Researcher: The target is a DUF4440 domain-containing protein from Pseudomonadaceae, with this sequence: MHKVALRRWVVLCLSVLALSMTGCSKPDPLAQLEEEARLLADNLDNKRTSKVMDQLHAQFHAQGSEYDRDWAKRTMTLLFLRHNNVHVLPLGVQNRVLSAERGETTAQVTLAGAAQLLPNAASSYAVRLEWWREGDRWQLARLTWE

The starting design is a 92-residue minibinder: SETEEIYQTTLAAIAALPEVNQRLQALAALQTIVQPMLLAAFAREAELKANHHHNHHELEENSRLIDELIEMLEEIEDFEEAWKEERRRQQQ

Predicted complex (target, then binder):
Amino acid sequence: MHKVALRRWVVLCLSVLALSMTGCSKPDPLAQLEEEARLLADNLDNKRTSKVMDQLHAQFHAQGSEYDRDWAKRTMTLLFLRHNNVHVLPLGVQNRVLSAERGETTAQVTLAGAAQLLPNAASSYAVRLEWWREGDRWQLARLTWE
Amino acid sequence: SETEEIYQTTLAAIAALPEVNQRLQALAALQTIVQPMLLAAFAREAELKANHHHNHHELEENSRLIDELIEMLEEIEDFEEAWKEERRRQQQ
Repeated sequence: MHKVALRRWVVLCLSVLALSMTGCSKPDPLAQLEEEARLLADNLDNKRTSKVMDQLHAQFHAQGSEYDRDWAKRTMTLLFLRHNNVHVLPLGVQNRVLSAERGETTAQVTLAGAAQLLPNAASSYAVRLEWWREGDRWQLARLTWE
Repeated sequence: SETEEIYQTTLAAIAALPEVNQRLQALAALQTIVQPMLLAAFAREAELKANHHHNHHELEENSRLIDELIEMLEEIEDFEEAWKEERRRQQQ
């Protein structure tokens, strides 16, 4: 029960941390997407629950329609209180602007530092973030992992 | 709820403190009170779900408490950030 929610939130948090590698400062759509993704990782690292929720679209869902905004808030809050020491090793981070209103971030995300829970030390997930642009803001609307 | 009333009264008193460092210190103390309450509410949720045949009303009450405590922690985060920015501006 708790392991399933913890694993799924760990993947969400780790996916966001993978995006912190870009530093473009120009205000074009791709640069804005890269900065928003970096900001989300920073907010998760600093346990800024309110700021993370502000980056989620009102219609946010993860894994299809299974996990909604309320699930995300409760699960993130619990993980920040209990477990936040797992490290993320991001590979192949790509941000793409798909249209004026849609953006995408993909990465392979490896978990490290969970040796007591996972003696073989690493899991890898293919992670996809779908961002919707409203006005000049990118908001995270869909998250999937496999 | 009584918990929410006590929290709001406490937060109002903190916000009335004249110096930003006093407010930040008191806010941190309030956070150390609210966080264990939320952990306990999550633990109680797990216990009630393990025995849910008799506990529907208690599950609903506990769920509302969880939501209230999460909102308190979000609010504390917002005040912390605002007061840290205020402090930064005072140092310029």

How does it sit on the target?

Modeller: Every structure and binding effect here is inferred by computation, not measured. On the binder's second helix, Q35, L38 and L39 rest against target L81, with L39 also reaching R82. Binder F42 lies on target L78, and E45 forms a salt bridge with target R74.

From the third helix, S63, I66 and D67 also meet R74, while I70 lies across target K73, R74 and T77. Further along, binder E74 pairs with K73, E77 hydrogen-bonds to the target backbone from R48 to S50, D78 bonds to S50, and E81 pairs with target K51. This design is the current lead.

Researcher: What happens with I to D at position 66 and I to Q at position 70?

Modeller: Predicted affinity falls sharply. Both isoleucines lean on target R74 in the current lead, and the candidate has no reliable placement. Arginine and lysine have hydrocarbon stems that can suit nonpolar partners, so losing that packing may be the cause, though the two mutations cannot be separated.

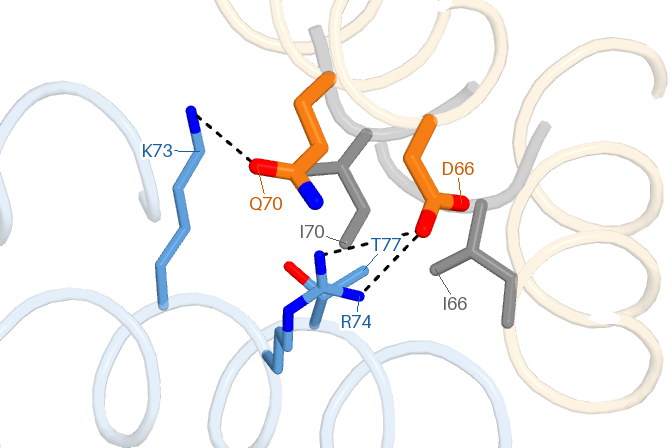
I to D at position 66 and I to Q at position 70, with old side chains gray, new ones orange, and target K73, R74 and T77 blue. In every panel, a dashed line is a polar contact in that particular model; a bond that most other predictions lack is treated as absent in the text.

Researcher: And L to R at position 38?

Modeller: That is predicted to impair binding severely. Leucine sits against target L81, whereas with arginine the binder's position becomes uncertain. A long, charged side chain probably fits this nonpolar patch poorly.

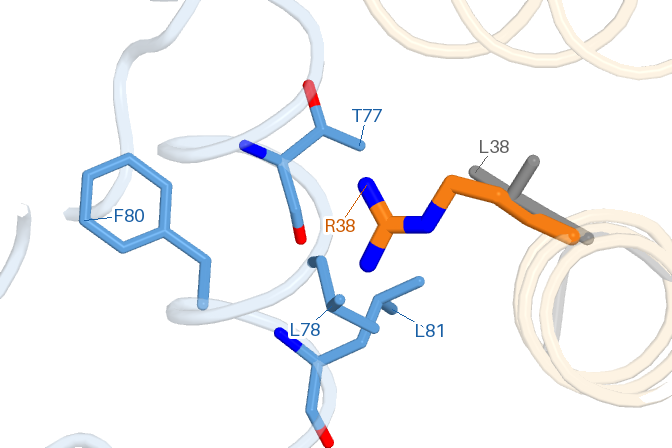
L to R at position 38, overlaid on the earlier design's pose beside target T77, L78, F80 and L81.

Researcher: What about F to E at position 42?

Modeller: Predicted affinity drops a long way. The phenylalanine ring covers target L78, and no dependable complex emerges with glutamate. A carboxylate is presumably costly to bury against leucine.

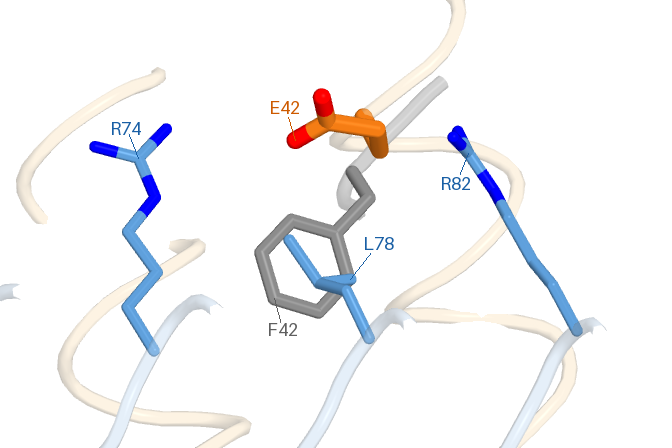
F to E at position 42, with target R74, L78 and R82.

Researcher: How does E to D at position 45 fare?

Modeller: Predicted binding is about unchanged, so the current lead stays. The shorter acid loses the salt bridge to target R74, and binder E77 loses its packing on R48 and its backbone bonds to T49 and S50. These contacts appear dispensable here.

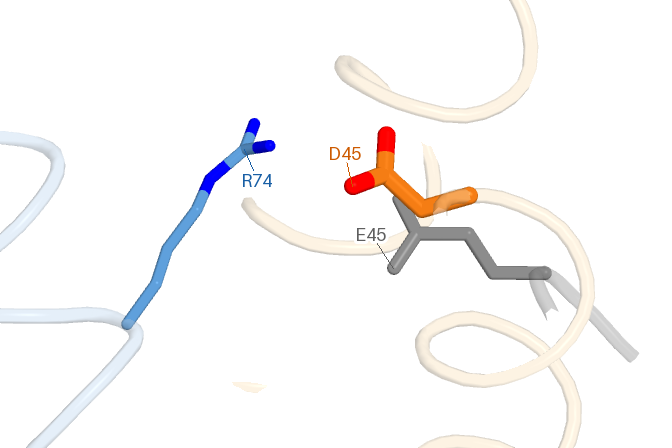
E to D at position 45, with target R74.

Researcher: What of D to V at position 67 with E to R at position 81?

Modeller: Together they are predicted to impair binding greatly. The acids that pair with target R74 and K51 are gone, and no clear docking remains. Removing negative charge and adding positive charge near a basic surface may explain it, but either mutation could dominate.

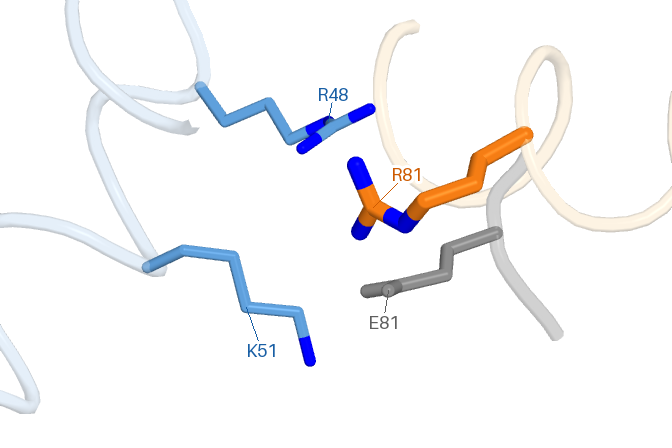
E to R at position 81, with target R48 and K51.

Researcher: And D to T at position 78?

Modeller: Predicted affinity holds roughly level, and the mutation is not kept. Threonine gives up the hydrogen bond to target S50 without finding a lasting partner, and binder E77 loses its bond to the T49 backbone. This edge seems tolerant.

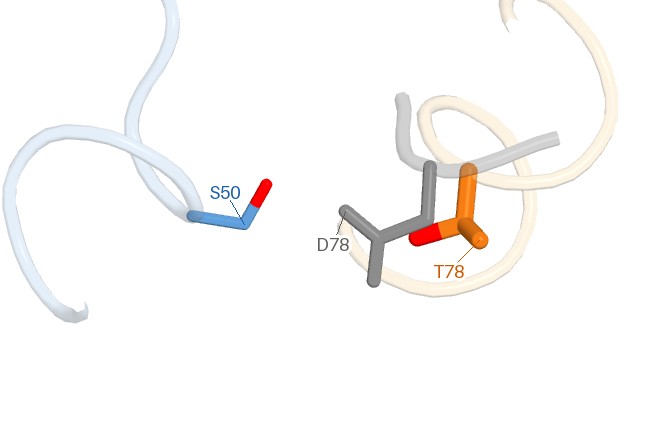
D to T at position 78, with target S50.

Researcher: What about S to Q at position 63 plus E to L at position 77?

Modeller: Predicted affinity falls steeply. Serine bonds to target R74 and glutamate to the backbone around T49, but the candidate cannot be placed with confidence. Glutamine may crowd R74, and leucine's side chain cannot hydrogen-bond. The pair does not reveal which matters more.

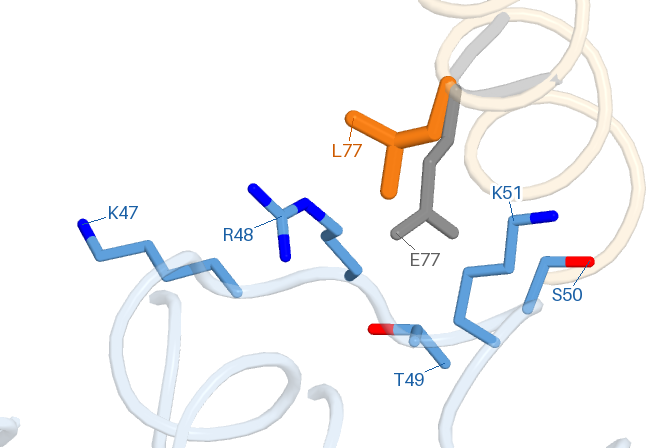
E to L at position 77, overlaid on the earlier design's pose beside target K47 through K51.

Researcher: And E to Q at position 77 alone?

Modeller: It makes little difference to predicted binding, and the current lead stands. Glutamine only grazes target K47, T49 and S50, which suggests that glutamate's charge and backbone bonds are not essential.

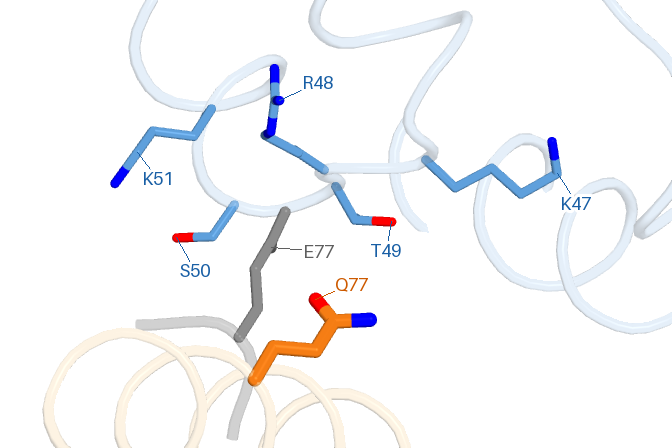
E to Q at position 77, with target K47 through K51.

Researcher: What happens with E to N at position 74 and E to F at position 81?

Modeller: This candidate is predicted to improve binding and becomes the current lead. Position 74 trades its packing and salt bridge with target K73 for contact with S50, while binder E71 takes over the pairing with K73. F81 loses the bridge to target K51 and has no consistent partner. The rearrangement may help, but neither mutation can be credited alone.

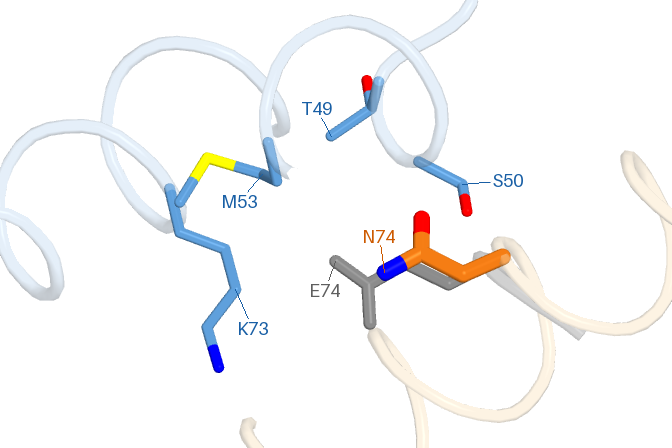
E to N at position 74, with target T49, S50, M53 and K73.

Researcher: On that background, what does S to K at position 63 do?

Modeller: Predicted affinity falls, so serine stays. Lysine loses the hydrogen bonds to target R74, and binder I66 and D67 lose hold of that arginine too. A long, positive side chain plausibly disturbs the whole cluster.

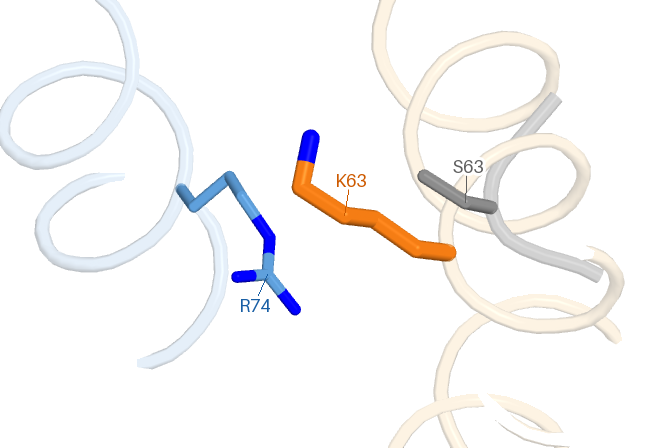
S to K at position 63, with target R74.

Researcher: And F to I at position 42?

Modeller: It is predicted to impair binding heavily. With isoleucine replacing the ring on target L78, the complex has no trustworthy arrangement. Since glutamate also fares badly, the ring's size and shape probably matter beyond its being nonpolar.

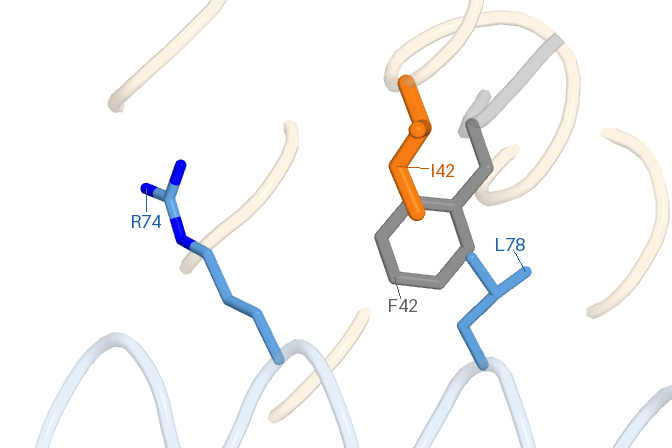
F to I at position 42, with target R74 and L78.

Researcher: How about E to Q at position 45 with E to Y at position 77?

Modeller: Predicted affinity falls, and neither is kept. Q45 only brushes target R74, losing the salt bridge. Y77 leaves the R48 to S50 stretch and skims target L81, while binder D78 loses its bond to S50. Milder single mutations at both positions are tolerated, so tyrosine's bulk or the combined losses may be responsible.

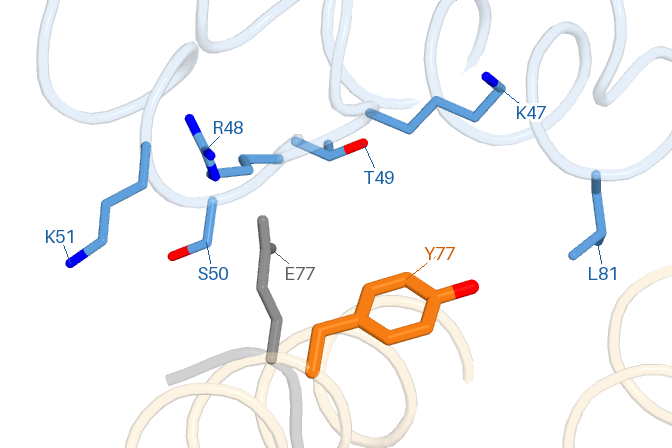
E to Y at position 77, with target K47 through K51 and L81.

Researcher: What about L to T at position 38?

Modeller: Predicted affinity rises, making this the current lead. Threonine still rests on target L81, while binder F42 gains contact with target R74 and binder L73 with L81. A smaller, uncharged residue may let the helices settle closer, which also fits the arginine result.

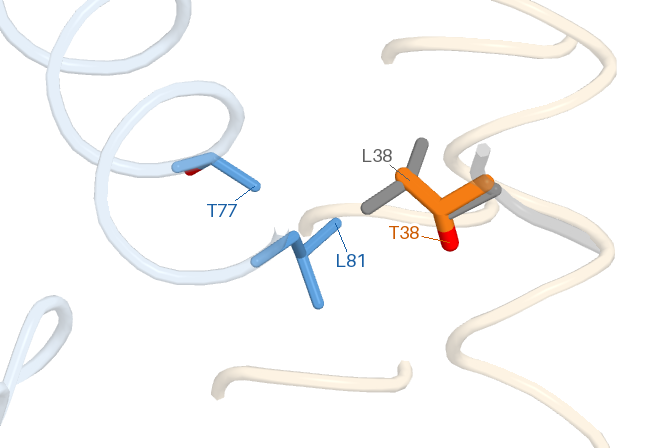
L to T at position 38, with target T77 and L81.

Researcher: And N to Q at position 74?

Modeller: The mutation is predicted to improve binding and is carried forward. Glutamine keeps the contact with target S50. Binder E77 gains a hydrogen bond to T49, while L39 leaves target R82. Extra reach may help, but these shifts do not clearly explain the gain.

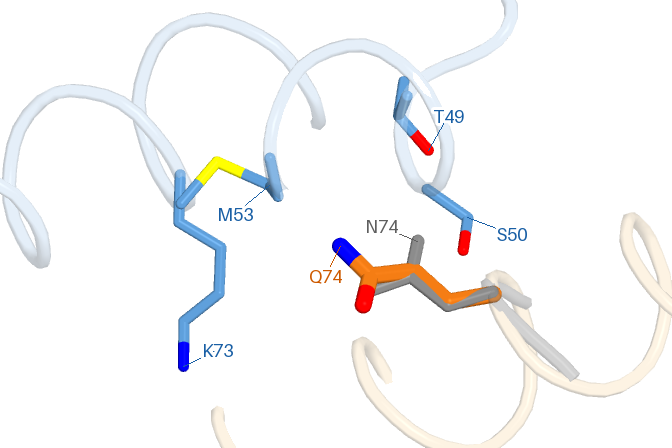
N to Q at position 74, with target T49, S50, M53 and K73.

Researcher: What of Q to V at position 35 with D to W at position 67?

Modeller: The pair is predicted to impair binding, so the current lead stays. Valine still meets target L81. Tryptophan removes an acid from beside target D70 and spreads over D70, K73 and R74, but the salt bridge and binder S63's hydrogen bonds to R74 disappear. Binder Q74 gains a bond to K73, and E77 trades one to T49 for packing on S50. The added contact may not repay the losses at R74, though valine's share is unknown.

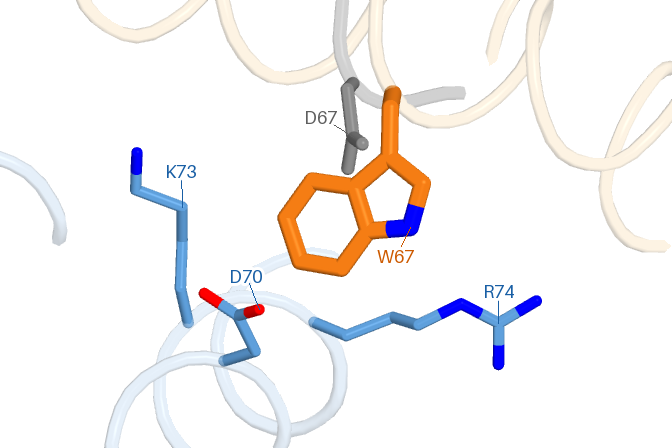
D to W at position 67, with target D70, K73 and R74.

Researcher: And Q to L at position 74?

Modeller: Predicted affinity rises, and this candidate becomes the current lead. Leucine touches target T49 and K73 as well as S50, although binder E77 loses its added bond to T49. Broader nonpolar packing is the likely benefit.

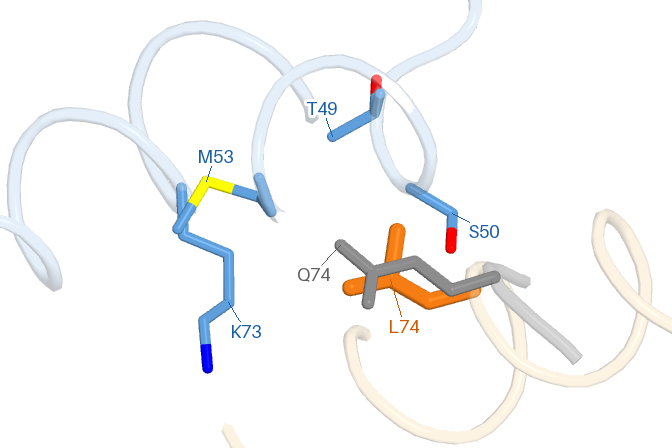
Q to L at position 74, with target T49, S50, M53 and K73.

Researcher: Which design ranks best overall?

Modeller: That one, with this sequence: SETEEIYQTTLAAIAALPEVNQRLQALAALQTIVQPMTLAAFAREAELKANHHHNHHELEENSRLIDELIEMLLEIEDFEFAWKEERRRQQQ

Relative to the start, it carries L to T at position 38, E to L at position 74 and E to F at position 81. Its predicted binding is far better, with a confidently modelled interface in which F81 now rests on target K51.

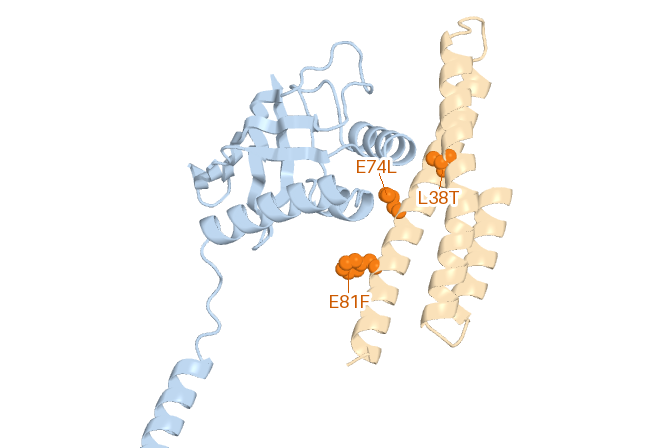
The final complex, with the target pale blue, the binder pale orange and side chains that differ from the start as orange spheres.

Researcher: So what does this target want from a binder?

Modeller: At target L78 and L81, the predictions favor phenylalanine at binder position 42 and a compact, uncharged residue such as threonine at 38. Around target R74, they favor a small hydrogen-bonding serine at 63. Paired mutations also suggest keeping the acid at 67 and the isoleucines at 66 and 70. At binder position 74 they prefer leucine, with E71 pairing with target K73. Positions 45, 77 and 78 each tolerate a modest polar substitution, and the separate value of F81 is unresolved.

They disfavor long, positive side chains at 38 and 63, losing the ring at 42, and changes that strip away the polar contacts around target R74.